# Reshaping a minibinder against a PTS sugar transporter subunit IIA

The starting design is a 72-residue minibinder with three helices, and it has no well-defined position on its target, PTS sugar transporter subunit IIA from Eubacteriales.

Target: MMDIASVLKKDRIILDLDAKDKNEALAKLTDLLFESGALNDKDAFLGDVLSREEISTTGIGNGIAIPHGKSLSVKETTVAIGRLKNETEWESVDGKPVKLVVLLAVNEADKTGVHVKLLSNMARKLASEENCKRLLDAKDADEIIKIFGE

Starting design: MEIDLENFLREFAEAFIKEIRKWERQNGRPINPKDFEKLFTEFVREYREENGDLSEEEFRALAIIFAMVFVV

The predicted pose of the binder on its target:
């Protein structure tokens, strides 16, 4: 069973990410994915992410956003997590700013089954307001991974 | 958080993705956000008719899936 903990890597988690706005946050998380070997073409992936942001609301409430890109540039489906140094304006279902960004990078060749398992796991973990508070308060990347693996 | 919730979400997401692909075949075009919202709303309604009420946590999880417009 694929879950977010199984695709999560410490070198793709950054706490206190310094970004002045949503686009900078997404660009820096894309750089993190590229530098850690997840992407063949960071500009193509970021372009896809930004295009999707123009037509959808990715803030899910409780200070969390789950932006995503699906691209041939993604080697294997994975995630980058950034906790922002400052709350950032972000289209959210509760109308509030975002502080934790879970950027989902989807390999375009992956079959629907792979995406569904990861999506379901993420939704389960993030549906809990308690888990959201714990993620926002986590001290380090190891704690982030522990929470998602529970 | 019980294993039952995760299984529910996985099965729901798998079934809903199949409905999206069916819709696209029938309509000859990719689904857009408005059609996605209508399809999702109807799918949830039908699911409740067949399976009963959803818990508050289940509703929140489905709202998260909806908000993540496309992994599909």
């Amino acid at each position: 069973m694929m879950d977010i903990a199984s695709v999560l890597k410490k070198d793709r988690i950054i706490l206190d990410l310094d970004a002045k706005d949503k686009n900078e946050a997404l660009a820096k998380l894309t750089d993190l994915l590229f530098e850690s070997g997840a992407l063949n073409d960071k500009d193509a992936f970021l372009g896809d992410v930004l295009s999707r942001e123009e037509i959808s609301t990715t803030g899910i409430g409780n200070g969390i956003a789950i932006p995503h890109g699906k691209s041939l540039s993604v080697k294997e489906t994975t995630v980058a997590i950034g906790r922002l140094k400052n709350e950032t304006e972000w289209e959210s279902v509760d109308g509030k700013p975002v502080k934790l960004v879970v950027l989902l990078a989807v390999n375009e060749a992956d079959k629907t089954g792979v995406h569904v398992k990861l999506l379901s796991n993420m939704a389960r973990k993030l549906a809990s307001e308690e888990n959201c508070k714990r993620l926002l308060d986590a001290k380090d990347a190891d704690e982030i991974i522990k929470i998602f693996g529970e | 958080m019980e294993i039952d919730l995760e299984n529910f979400l996985r099965e729901f997401a798998e079934a809903f993705i199949k409905e999206i692909r069916k819709w696209e075949r029938q309509n000859g075009r990719p689904i857009n956000p408005k059609d996605f919202e209508k399809l999702f709303t109807e799918f949830v309604r039908e699911y409740r008719e067949e399976n009963g009420d959803l818990s508050e946590e289940e509703f929140r999880a489905l709202a998260i899936i909806f908000a993540m417009v496309f992994v599909v």

All structures and effects here come from computational prediction, not measurement. Each candidate makes swaps in the binder and is compared with the incumbent, the best design so far.

## Candidate 1

Q: What does R21M + P33D do to the starting design?

A: Predicted binding is weaker. Helix 1 loses a positive charge and helix 2 trades a rigid proline for an acid. Neither design docks reliably, so contacts cannot explain the drop.

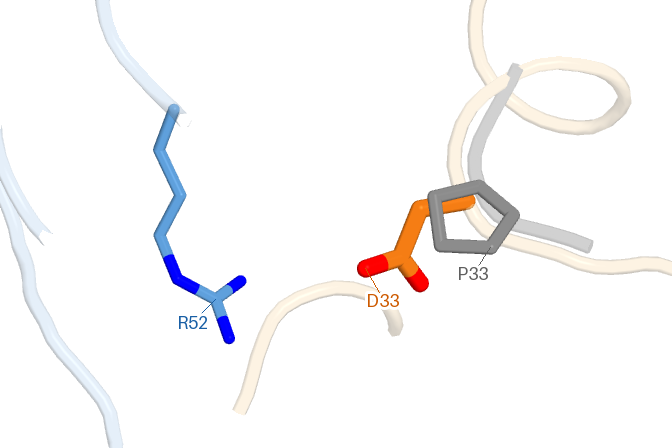
P33D near target R52, with the old binder laid onto the new pose; in close-ups the old side chain is gray, the new one orange and target residues blue. Only one of the repeated predictions is pictured each time, with dashes for its possible hydrogen bonds; a bond that most other predictions lack is treated as absent in the text.

## Candidate 2

Q: How does E6W + A67Y fare?

A: It scores below the starting design. With large aromatic rings on helices 1 and 3, the binder's placement remains uncertain and the cause is unclear.

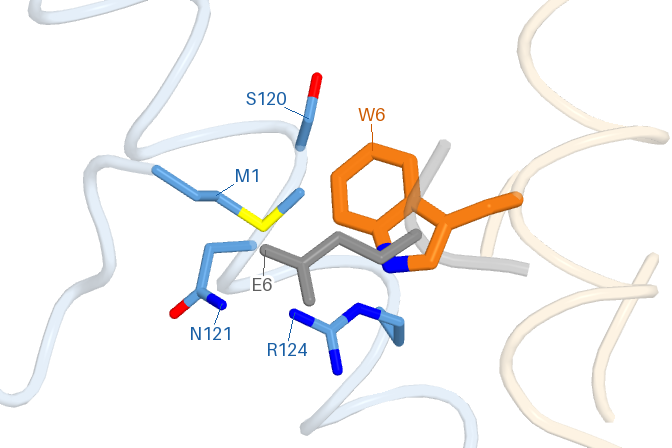
E6W with target M1, S120, N121 and R124.

## Candidate 3

Q: What follows from L9R + E14I, both in helix 1?

A: The predicted effect is negative. One position gains a charge and the other loses one, but there is still no dependable interface to interpret.

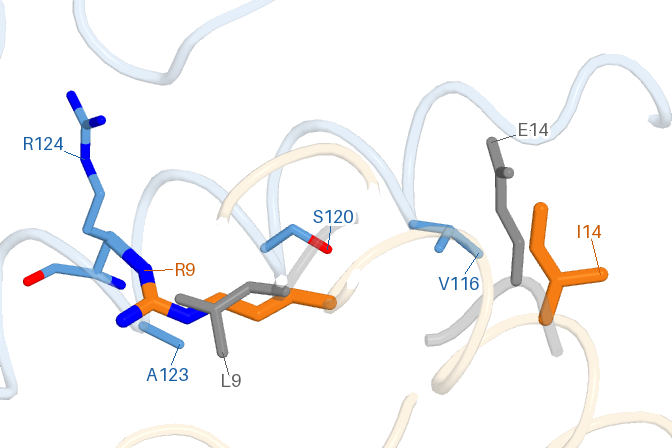
L9R + E14I with target V116, S120, A123 and R124.

## Candidate 4

Q: What happens with R10E + M68L?

A: Predicted binding is improved, and this becomes the incumbent. The binder now takes a definite position. In helix 1, E10 rests against target K117 and makes a backbone hydrogen bond with target S120. In helix 3, L68 meets target I66 and L119.

An acid plausibly suits the nearby lysine better than arginine does, while leucine fits a hydrophobic patch. Either swap could be responsible.

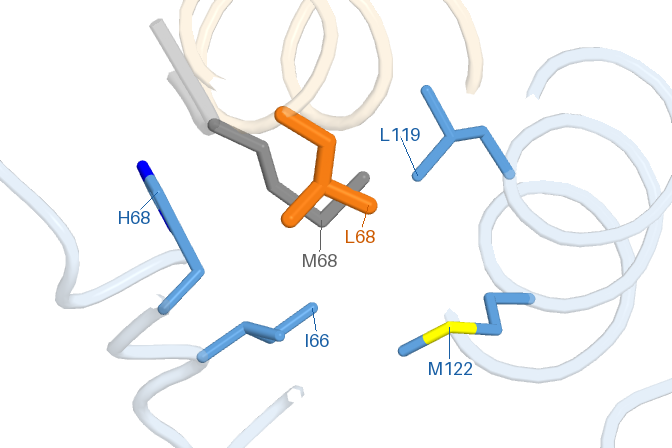
M68L with target I66, H68, L119 and M122.

## Candidate 5

Q: How does E6V + E57D compare with the incumbent?

A: It is predicted to bind far more weakly, and the docking becomes uncertain. Binder E6 touches target M1, hydrogen-bonds to target N121 and forms a salt bridge with target R124. Valine can make neither polar link. Binder E57, in helix 3, only grazes target R124 and A127, so position 6 is the likelier cause.

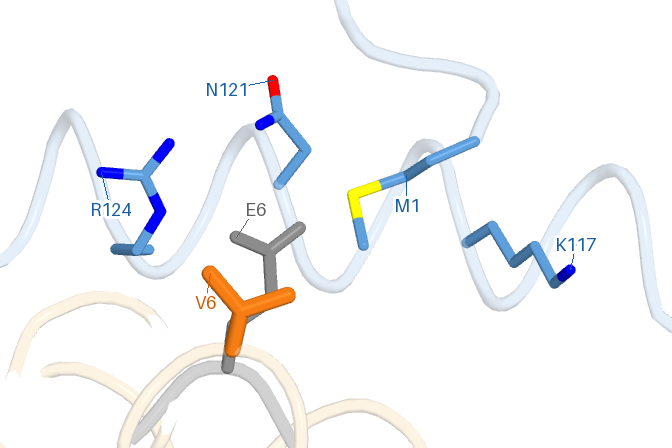
E6V with target M1, K117, N121 and R124.

## Candidate 6

Q: What is the effect of E6Q + A67I?

A: Predicted binding is much stronger, and both swaps carry forward. Binder Q6 gives up the salt bridge but hydrogen-bonds to target N121 and R124 and lies against target S120. Where A67 only brushes the surface, I67 nestles against target T58 and I66, with backbone hydrogen bonds to target R52 and H68.

Binder L9 gains a backbone hydrogen bond with target S120, while E2 and E14 lose contacts. Fuller hydrophobic packing and an amide that both donates and accepts hydrogen bonds may each contribute.

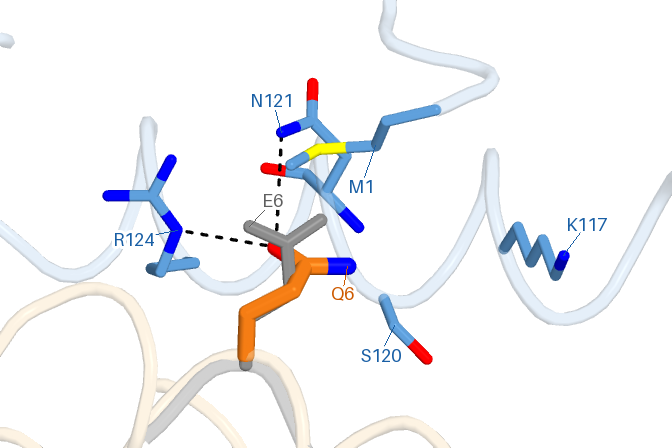
E6Q with target K117, S120, N121 and R124.

## Candidate 7

Q: What does E57Q + F70Q, both in helix 3, bring?

A: It scores above the incumbent and replaces it. Binder position 70 exchanges its ring's contact with target I55 for a backbone hydrogen bond with target R52, and Q57 eases away from target A127. Binder V71 gains a backbone hydrogen bond with target K70, while I67 loses both of its own and L9 leaves target A123.

The end of the helix appears to resettle, though this mix of gains and losses singles out no cause.

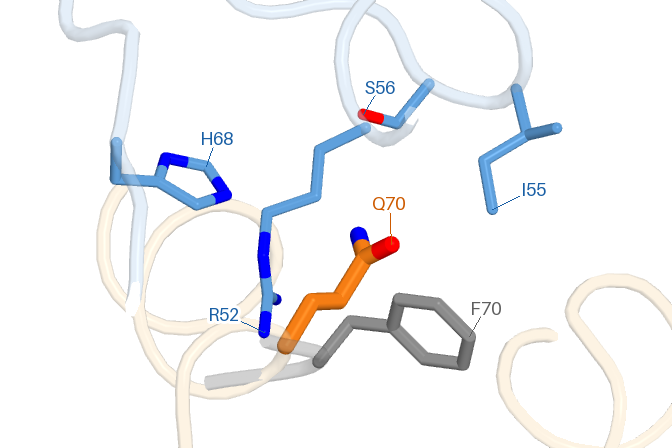
F70Q with target R52, I55, S56 and H68.

## Candidate 8

Q: What comes of E10V + R60D?

A: The predicted effect is strongly negative, and the binder loses its defined placement. Its E10 lies against target V116 and K117. Its R60, in helix 3, hydrogen-bonds to the backbone of target A127 and touches target E129. Valine removes an acid beside a lysine, and aspartate puts one beside a glutamate, so both swaps are suspect.

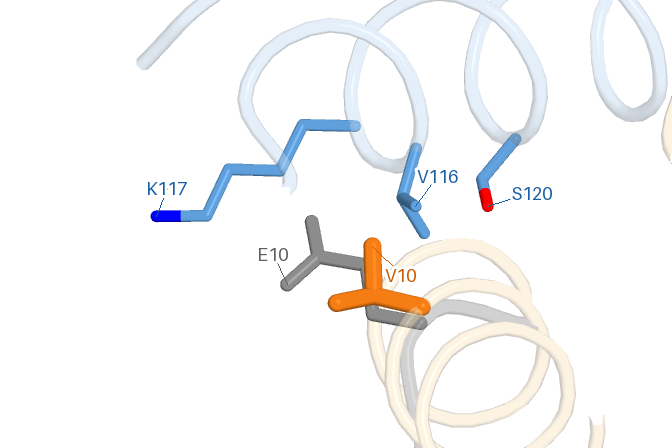
E10V with target V116, K117 and S120.

## Candidate 9

Q: Where does R48K + S55T leave the design?

A: Predicted binding is essentially unchanged, so the incumbent stays. These conservative swaps, in helix 2 and the following loop, have no lasting contact with the target before or after.

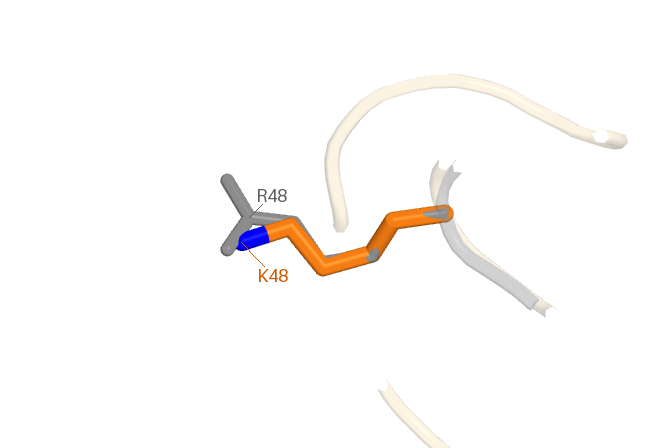
R48K, with no target residue close enough to be drawn.

## Candidate 10

Q: How does I17N + R60D turn out?

A: It scores far below the incumbent, with no reliable docking. Binder I17, in helix 1, only skims target V116, whereas R60 engages target A127 and E129. A second large drop with R60D points to the lost hydrogen bond and repulsion from target E129, although I17N could also disturb the binder's fold.

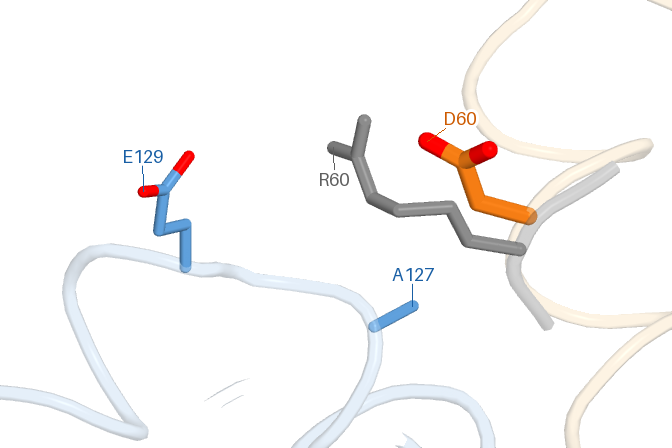
R60D with target A127 and E129.

## Candidate 11

Q: What does I65T + V71A do in helix 3?

A: Predicted binding is greatly reduced. Binder I65 sits against target A123, which the smaller, polar threonine hardly reaches. Binder V71 contacts target H68, G69, V106 and L119 and has a backbone hydrogen bond with target K70; alanine keeps only H68. Binder I67 also shifts from target I66 to I60, and L9 and E10 gain contacts. Lost hydrophobic packing is a plausible cause, but this pair cannot show which position matters.

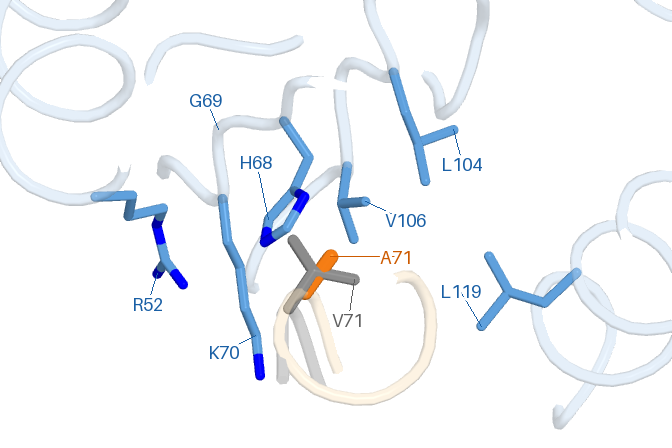
V71A with target H68, G69, K70, V106 and L119.

## Candidate 12

Q: What is the result of E2V + R60K?

A: It scores level with the incumbent, which stays. In helix 1, V2 reaches target R124, where E2 has no persistent contact. Binder K60 loses arginine's hydrogen bond and only brushes target A127. Keeping the positive charge may be enough, or the two swaps may offset each other.

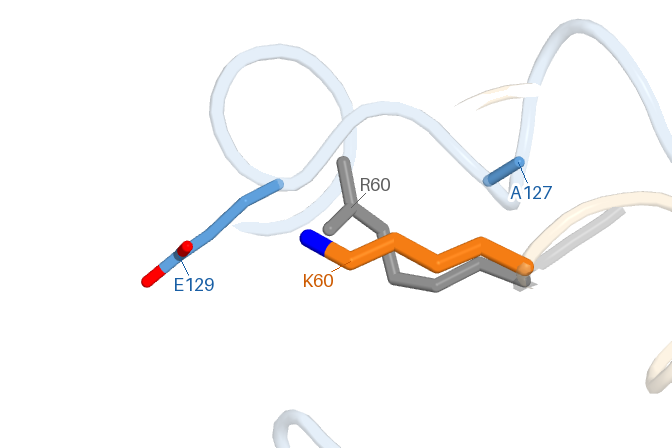
R60K with target A127 and E129.

## Candidate 13

Q: How does F43M + V71A perform?

A: It is predicted to bind more tightly and becomes the incumbent. Binder position 43, in helix 2, has no stable target contact with either residue, and A71 again keeps only target H68. The contacts do not explain the gain.

Since V71A appears in both, the drop in candidate 11 more likely reflects I65T, unless F43M compensates from within the fold.

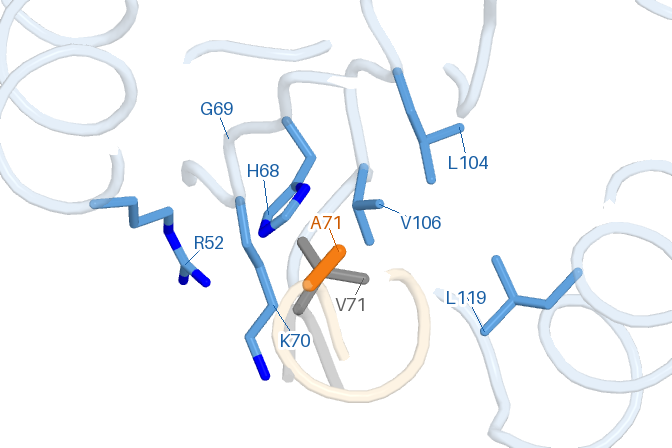
V71A with target H68, G69, K70, V106 and L119.

## Candidate 14

Q: What follows from L9D + E10D?

A: Predicted binding is far weaker, and the pose becomes unreliable. Binder L9 lies against target S120 and R124, E10 lies against target V116 and K117, and both make backbone hydrogen bonds with S120. Aspartate is shorter and a poorer helix former, so two in a row may unsettle helix 1 despite the positive target residues nearby.

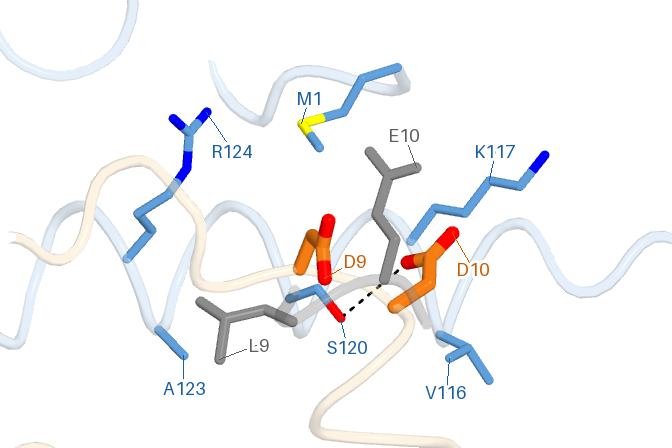
L9D + E10D with target V116, K117, S120 and R124.

## Candidate 15

Q: What happens with I65L + V72L?

A: The predicted effect is neutral, and neither swap is kept. Binder L65 retains target A123 and adds L119, while L68 also reaches target A123. At the binder's tail, L72 loses target V106 but keeps H115, L119 and the backbone hydrogen bond with K70. Both sites seem to accept a similar hydrophobic side chain.

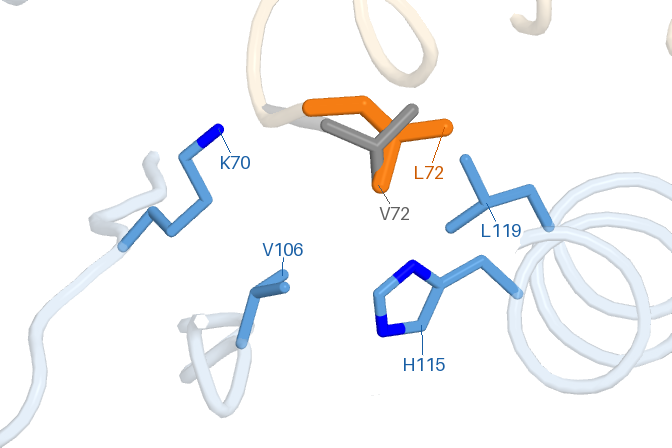
V72L with target K70, V106, H115 and L119.

## Candidate 16

Q: How does R60K + V72L compare?

A: Predicted binding is about the same, leaving the incumbent in place. Binder K60 touches target A127 but lacks arginine's hydrogen bond and its salt bridge with target E129. Binder L72 keeps target L119 and the backbone link to K70, losing V106 and H115. Those particular contacts therefore seem dispensable.

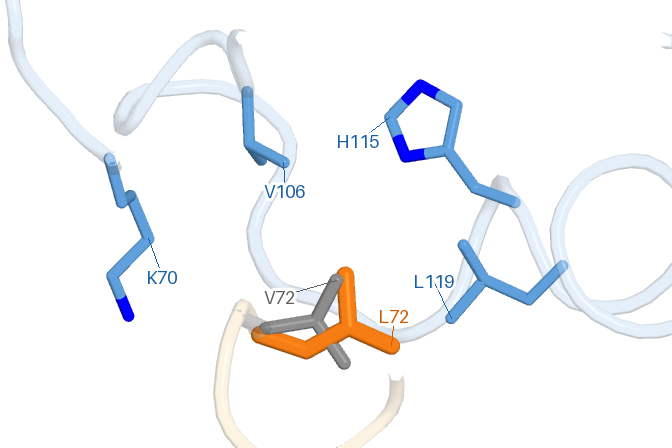
V72L with target K70, V106, H115 and L119.

## Candidate 17

Q: What does Q6H + E10Q do?

A: Predicted binding is reduced. Binder H6 touches target R124 but loses glutamine's hydrogen bond to it, along with the contacts to target S120 and N121. Binder Q10 only grazes target V116, K117 and S120. Both Q10 and L9 lack the backbone hydrogen bonds to target S120, and new contacts by L9 and Q57 do not make up the difference. Helix 1 probably sits less snugly, through either swap or both.

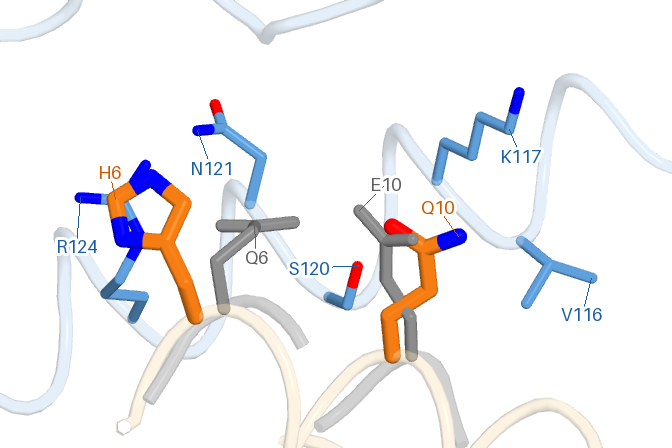
Q6H + E10Q with target V116, K117, S120, N121 and R124.

## Candidate 18

Q: What is the effect of P33A + V72L?

A: It scores on a par with the incumbent, which stays. Binder position 33, in helix 2, has no lasting target contact either way. Binder L72 trades target V106 for T112 and keeps its other partners, while E14 leaves target V116. The tail again appears tolerant of leucine.

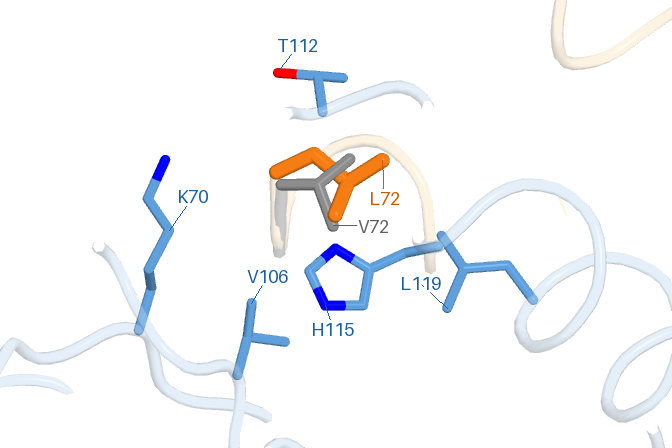
V72L with target K70, V106, T112, H115 and L119.

## The final design

Candidate 13 is the best overall, carrying E6Q + R10E + F43M + E57Q + A67I + M68L + F70Q + V71A. It is predicted to bind far more tightly than the starting design, with a confidently modelled interface.

Final design: MEIDLQNFLEEFAEAFIKEIRKWERQNGRPINPKDFEKLFTEMVREYREENGDLSEQEFRALAIIFILVQAV

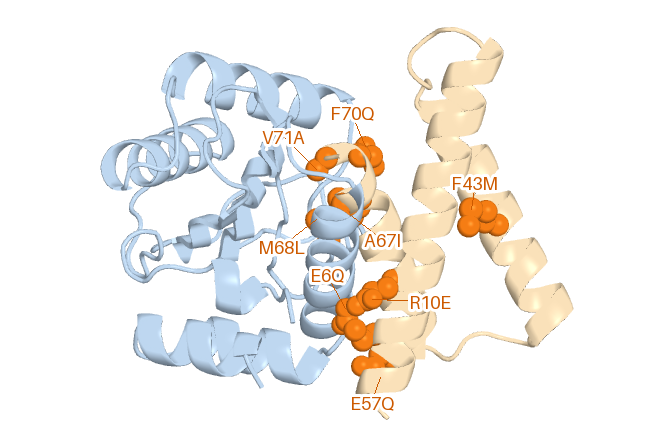
The final complex, with the target pale blue, the binder pale orange and side chains that differ from the start as orange spheres.

## What this target wants from a binder

The predictions favor a binder that engages through helices 1 and 3, though paired swaps make each single preference an inference.

On helix 1, they favor glutamine at position 6 to hydrogen-bond with target R124, leucine at 9 against target S120 and R124, and glutamate at 10 beside target K117.

On helix 3, they favor a positive residue at 60 near target E129, followed by a hydrophobic face. Binder I64 meets target I60, A123, L126 and A127; isoleucine or leucine at 65 covers target A123; I67 meets target T58 and I66; and L68 meets target I66, L119 and M122. Backbone hydrogen bonds from binder positions 70 and 72 to target R52 and K70 hold the end, with room for alanine at 71 and valine or leucine at 72.

The predictions disfavor designs with aspartate at 60 or at 9 and 10 together, threonine at 65, valine, tryptophan or histidine at 6, or a neutral residue at 10.